# Side-chain preferences of a minibinder against a bacterial DUF6036 protein

The site on this bacterial DUF6036 domain-containing protein poses a mixed chemical problem. Its largely helical surface places aliphatic and aromatic side chains beside polar and charged ones, so a binder must cover the nonpolar patches without stranding the groups that need hydrogen bonds.

The target sequence is: MNRYELEHIIRASGTVAEVKELIVIGSQSILGQYPDISEQIVETNKSVKITPINPGVLYMSREADIIVPGNPEKSDLIDAILGELSQFHDTFGYYAQGVDFTTATLPTNWQRRLISICNKNTNGITGLCLEVHDMLVSKLVANREKDNKYVKAAINNKLVKKEILLDRIDQTDIDDVIKENIRTKVIGIFNNE

The starting design, a 63-residue helical minibinder, is: MTKEENAAEMLVRLLDRGPLTREQQIEILYAAYGFPEADALVVIAVAARLLRDPDYRRRLRRR

Structure prediction before any mutation:
Amino acid sequence: MNRYELEHIIRASGTVAEVKELIVIGSQSILGQYPDISEQIVETNKSVKITPINPGVLYMSREADIIVPGNPEKSDLIDAILGELSQFHDTFGYYAQGVDFTTATLPTNWQRRLISICNKNTNGITGLCLEVHDMLVSKLVANREKDNKYVKAAINNKLVKKEILLDRIDQTDIDDVIKENIRTKVIGIFNNE
Amino acid sequence: MTKEENAAEMLVRLLDRGPLTREQQIEILYAAYGFPEADALVVIAVAARLLRDPDYRRRLRRR
């Protein structure tokens, strides 16, 4: 999904749900911090003179995960009207998924780091995107094969800093064994760069 | 299904959940599908027909 497609989802979701503000989580939240993610990856790799490692995984998803804070019925409406297999999905080839906060485990103070998308193309509706380190923590905790590939691609394409990511893991309320496993995995990825 | 037919079906699903003013329907069709008002009014008419005529709705979905 590109930035224009996410802005469309924000506009459509906010208008359908009659809200001015929504939260974007998951892989599409990266488009808040990196609106031109494919161009950003090319510029980073050019200055380091390395071949890109699977950069397509950072933007190939067609799903945008949307939360309407304090209104789970509005998240359900977004899912029903703009979701997978909807008429919207059939028309545009991308979709929203209306979710709640139980779908993501996040570091302390993640809300203070949200990155705003609000412009003419969102019709004045605000999409609040996860900061990239917070989003990667949620993927490390989810621990699916696709999430681990995403985290590897983000690290290898220099989108995150090791010290910040380890600090965010430490500030996440999860079991200490899981936390240490995640820390070891992240250190291993950075060491193999 | 065409972009207009998909938009009309989306609008039907919204109207099944609760009433919308004409202005709200135009705003949603612009936000989701990019229709200017003139095109949105045509889509609204198709959606109204789908709600009134279950046989028309069944024929459309069998395509």

All structures here are modelled, and the effect of each mutation is inferred from those models rather than measured. Each candidate is made from, and compared with, the best design so far, called the template. Mutations always refer to the binder.

## 1. R62A

R62A gives a predicted gain and enters the template. Neither arginine nor alanine at this helix 4 position makes steady contact with the target. The binder's Asn6 newly packs against target Asp90, but the contacts do not explain how a distant mutation would help.

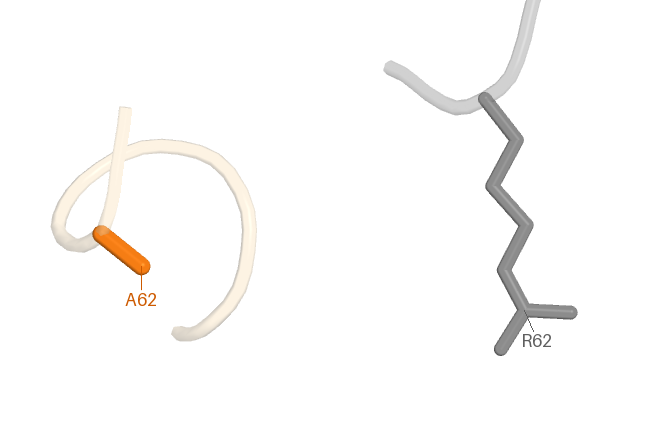
R62A with the old binder laid onto the new pose, the old side chain gray and the new orange; target residues, blue in close-ups, are too distant to be drawn. Each close-up shows one of several predicted models, with close polar atoms joined by dashes; the text counts only contacts that most of the models share.

## 2. Y33Q

Y33Q causes a large predicted loss. In the template, Tyr33 of helix 2 rests against target Thr91 and Phe92 and hydrogen-bonds to the backbone of Gln87 and Phe88. With glutamine, the binder has no reliable modelled placement, suggesting that a flexible amide cannot replace the ring's broad surface.

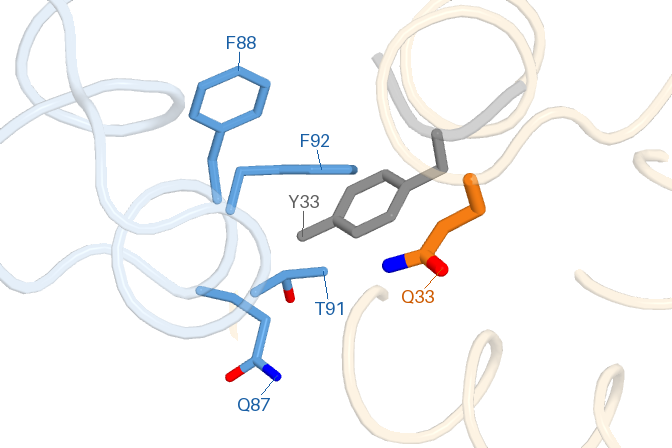
Y33Q with target Gln87, Phe88, Thr91 and Phe92.

## 3. N6T

With N6T, computed binding goes down. Asn6, in helix 1, packs against target Gln87 and Asp90 and hydrogen-bonds to Asp90 and Thr91. Threonine keeps only the Thr91 bond, probably because its hydroxyl lacks the amide's reach. The binder's Lys3 also loses contact with Thr91.

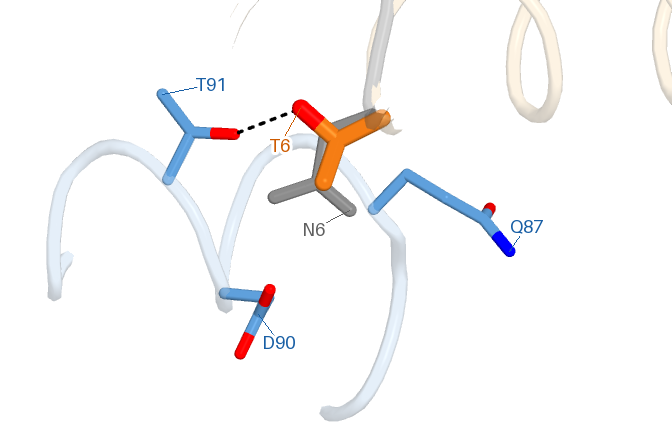
N6T with target Gln87, Asp90 and Thr91.

## 4. A31N

A31N is predicted to be deleterious. Ala31, in helix 2, lies against target Arg11 and Thr15, its backbone hydrogen-bonded to Arg11. Asparagine preserves these contacts and adds hydrogen bonds to target Thr15 and Asn123. Elsewhere, binder Glu27 gains packing on Thr15, while Ala32 loses it on Phe88. The new bonds may not repay the cost of accommodating a larger, polar group.

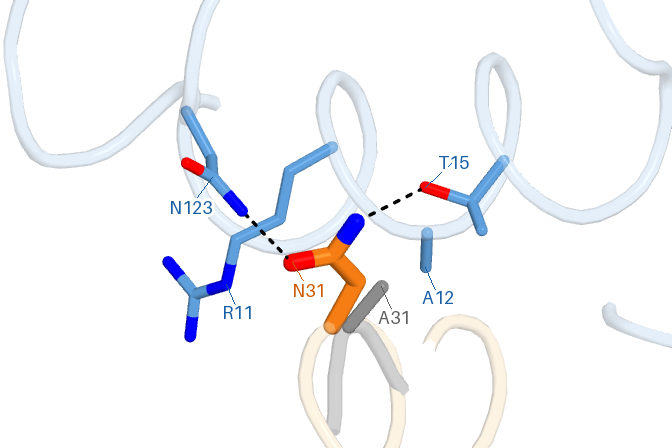
A31N with target Arg11, Ala12, Thr15 and Asn123.

## 5. N6H

N6H brings a predicted loss. Histidine retains the packing on target Gln87 and Asp90 and the bond to Thr91, but the Asp90 hydrogen bond disappears, as does binder Lys3's contact with Thr91. Threonine also lacks the Asp90 bond, which suggests that bridging both target residues is asparagine's advantage.

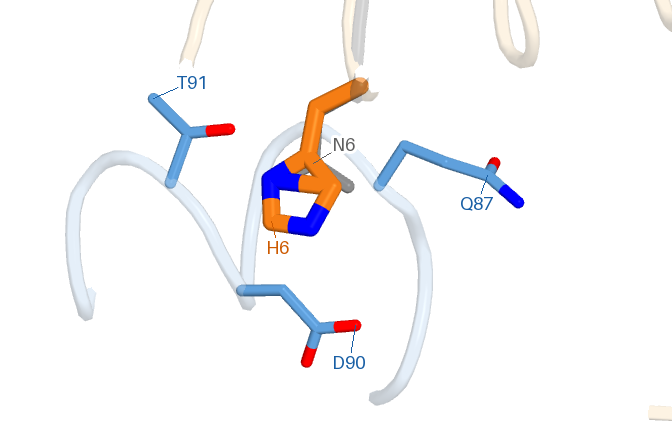
N6H with target Gln87, Asp90 and Thr91.

## 6. K3A

K3A is predicted to be neutral, and the template stays unchanged. Lys3, in helix 1, leans on target Thr91, which alanine only grazes. This contact appears dispensable, so its disappearance probably does not explain the position 6 results.

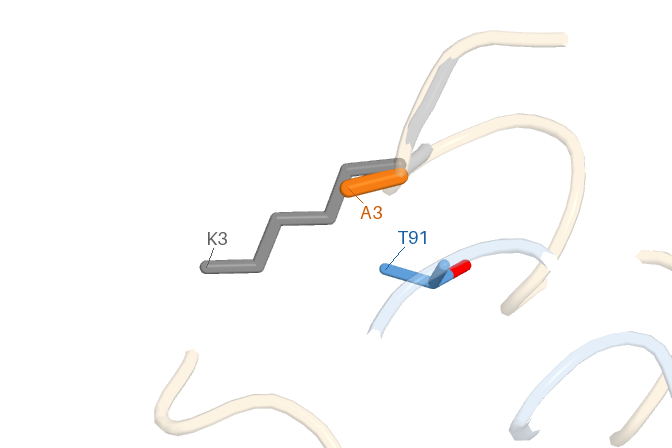
K3A with target Thr91.

## 7. A31S

A31S lowers computed binding. Serine keeps alanine's contacts with target Arg11 and Thr15 and adds a hydrogen bond to Thr15, against which binder Glu27 also packs. No contact is lost, so the contacts alone give no explanation. Shedding water from the hydroxyl may be costly, and serine favors a helix less than alanine does.

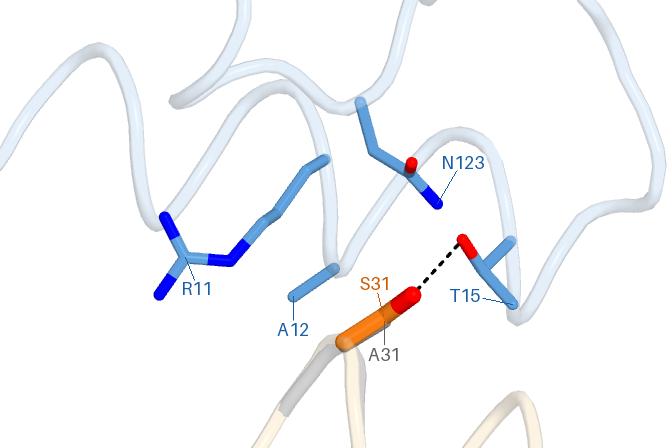
A31S with target Arg11, Ala12, Thr15 and Asn123.

## 8. A31Y/Y33N

For A31Y/Y33N, the predicted loss is large. No dependable pose emerges to compare with Ala31's fit against target Arg11 and Thr15, or Tyr33's against Thr91 and Phe92. Added bulk at position 31 and ring removal at position 33 are both plausible causes, and their effects cannot be separated.

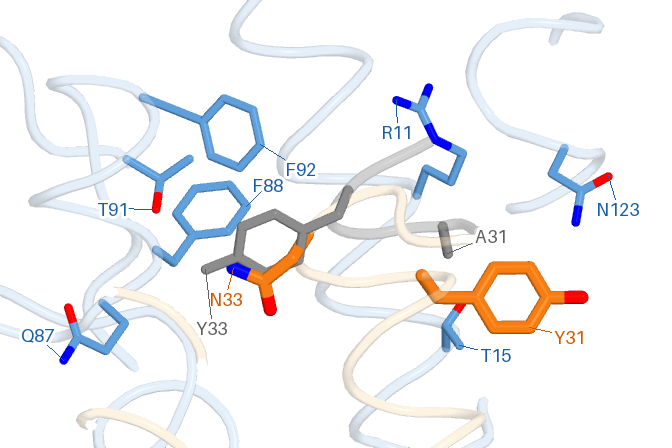
A31Y/Y33N with target Arg11, Thr15, Gln87, Phe88, Thr91, Phe92 and Asn123.

## 9. N6D/R13F

N6D/R13F is predicted to be strongly deleterious, and the binder's placement becomes uncertain. Aspartate replaces the amide bonded to target Asp90 with a carboxylate that could repel it. Arg13, also in helix 1, only brushes target Ile81 and Gln87 in the template, but its replacement may contribute too.

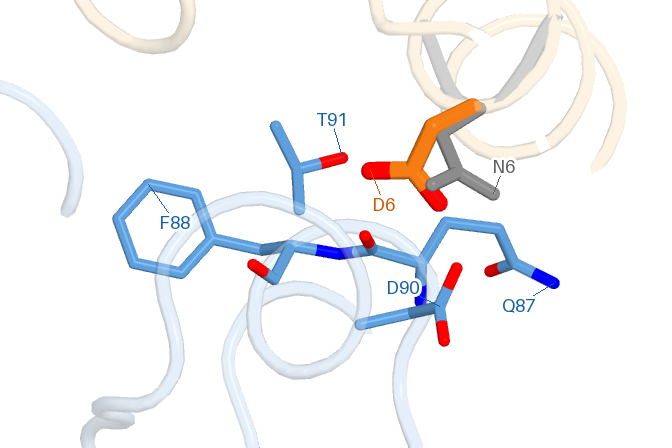
N6D, with the variant laid onto the earlier design's pose, beside target Gln87, Phe88, Asp90 and Thr91.

## 10. A31W

Computed binding falls sharply with A31W. Tryptophan keeps the contacts with target Arg11 and Thr15 and extends to Asn123. However, binder Asn6 no longer packs on Asp90, nor Ala32 on Phe88, so the bulky indole may disturb how both helices sit. Every replacement tried for Ala31, polar or aromatic, is disfavored.

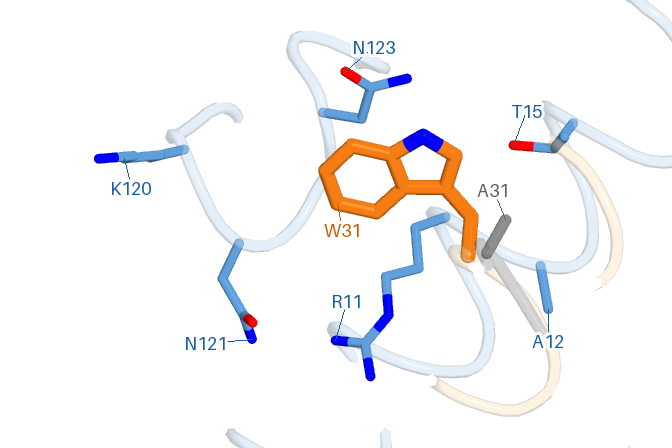
A31W with target Arg11, Ala12, Thr15, Lys120, Asn121 and Asn123.

## 11. E9L/Y33L

E9L/Y33L produces a large predicted loss, with no well-defined pose. The pair removes helix 1's Glu9, which packs on target Gln87, and the ring that meets Thr91 and Phe92. The result fits a need for an aromatic residue at position 33, although E9L could also be responsible.

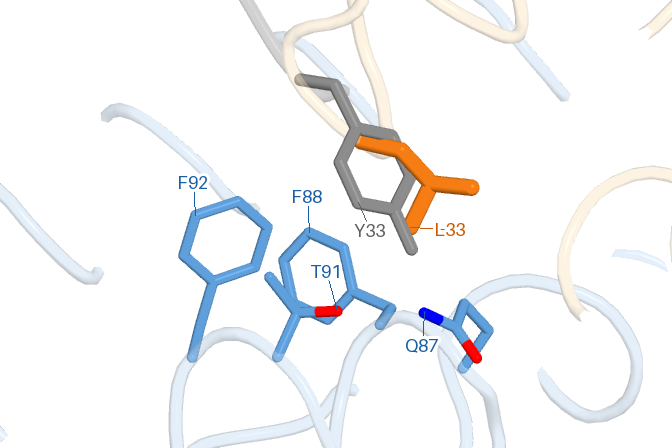
Y33L with target Gln87, Phe88, Thr91 and Phe92.

## 12. L14S

L14S is predicted to be severely deleterious. Leu14, in helix 1, packs against target Ile81, which serine scarcely reaches. Binder Lys3 and Asn6 also lose their packing on Thr91 and Asp90, respectively. Leucine's nonpolar bulk therefore seems both to cover Ile81 and to help seat the helix.

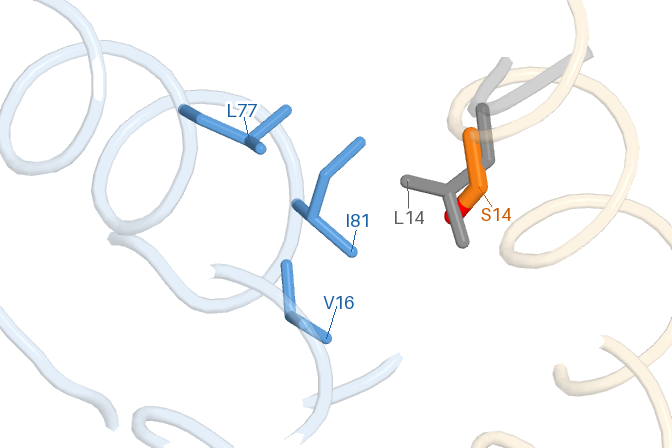
L14S with target Val16, Leu77 and Ile81.

## 13. Y33F

Y33F is predicted to be beneficial and is carried forward. Phenylalanine gives up tyrosine's hydrogen bonds to the backbone of target Gln87 and Phe88 but still packs on Thr91 and Phe92. Together with Y33Q, this suggests that the ring matters most, and that the hydroxyl may cost more to bury than its bonds return.

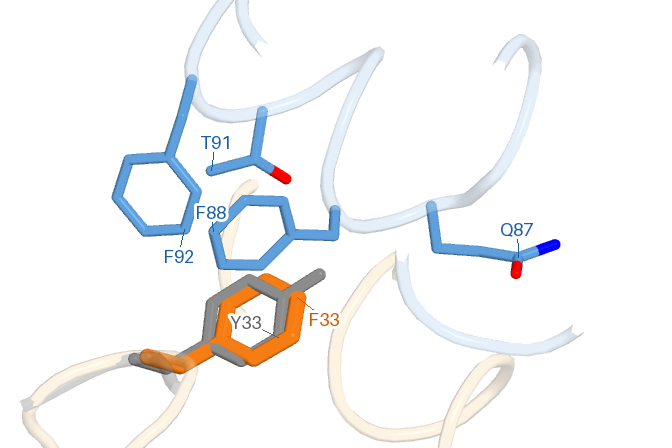
Y33F with target Gln87, Phe88, Thr91 and Phe92.

## 14. Q24R

With Q24R, computed binding goes up, and the mutation joins the template. Gln24, in helix 2, hydrogen-bonds to Glu18 in a target loop. Arginine packs against that glutamate, forms a salt bridge with it and hydrogen-bonds to the backbone of target Thr15 and Val16. Its length and positive charge plausibly suit this cluster of oxygen atoms.

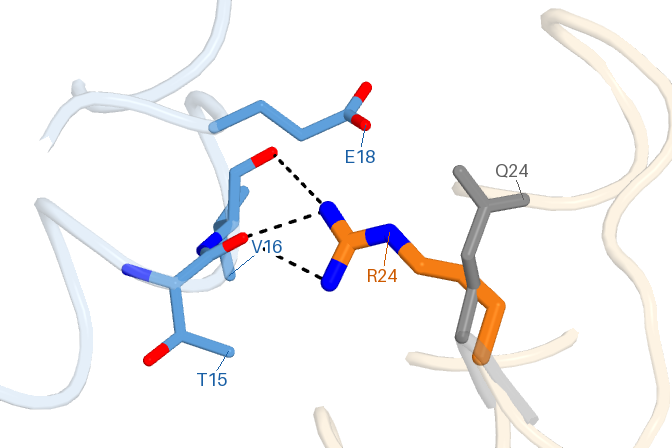
Q24R with target Thr15, Val16 and Glu18.

## 15. E27Q/R57V

E27Q/R57V yields a predicted gain, and both mutations are kept. In helix 2, Glu27 packs on target Thr15, whereas glutamine makes only marginal contact. Position 57, in helix 4, has no steady target contact before or after. The contacts do not account for the gain, and neither mutation can be credited alone.

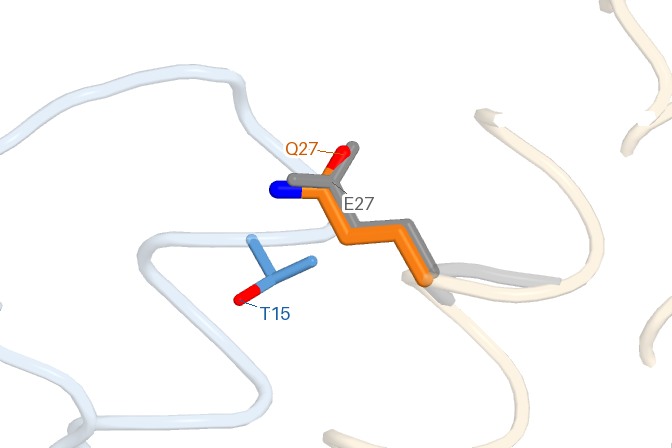
E27Q with target Thr15.

## 16. A32G/F33Y

A32G/F33Y sends computed binding steeply down. Glycine keeps Ala32's backbone hydrogen bond to target His8 but loses its packing on Phe88, and may loosen helix 2. Tyrosine restores the bonds to the backbone of Gln87 and Phe88 while still packing on Thr91 and Phe92. Candidate 13 already favors phenylalanine, so glycine cannot be assigned the whole loss.

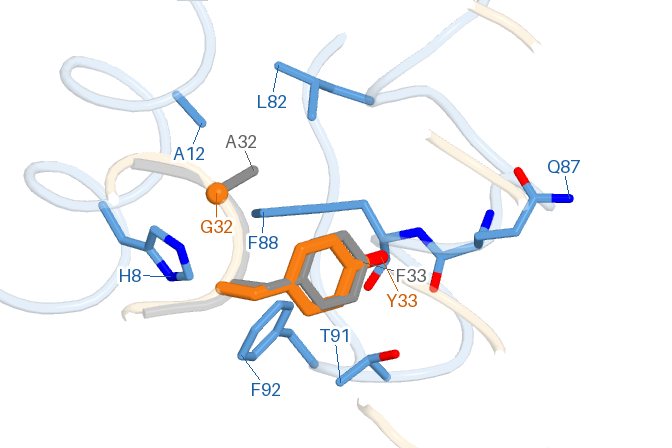
A32G/F33Y with target His8, Ala12, Leu82, Gln87, Phe88, Thr91 and Phe92.

## The resulting design and the target's preferences

The best design is candidate 15, which carries Q24R/E27Q/Y33F/R57V/R62A. Its interface is modelled with confidence, and its predicted gain over the start is large.

Its sequence is: MTKEENAAEMLVRLLDRGPLTRERQIQILYAAFGFPEADALVVIAVAARLLRDPDYVRRLRAR

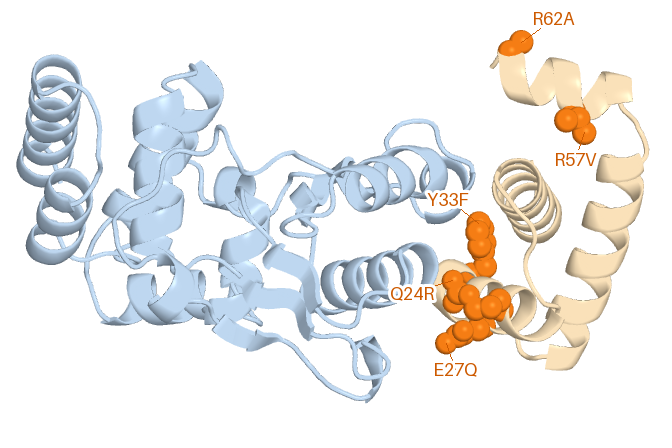
The final complex, with the target pale blue, the binder pale orange and side chains that differ from the start as orange spheres.

On binder helix 1, the predictions favor an amide at position 6, bridging target Asp90 and Thr91, and a sizeable nonpolar side chain at position 14, against Ile81. Met10 also meets Ile81, Arg17 rests on Leu77, and Glu9 and Arg13 hydrogen-bond to Gln87, though none of these four is tested alone. Lys3 appears optional.

On helix 2, they favor arginine at position 24, facing target Glu18, and phenylalanine at position 33, against Thr91 and Phe92. Alanine is preferred at position 31 and, less certainly, at 32, where the binder's backbone bonds to target Arg11 and His8, respectively.

The predictions argue against losing the ring at position 33, putting a small polar residue at 14, replacing Asn6, or adding bulk or polarity at 31. Extra hydrogen bonds are a poor guide by themselves: they accompany a predicted gain at position 24, but predicted losses at 31.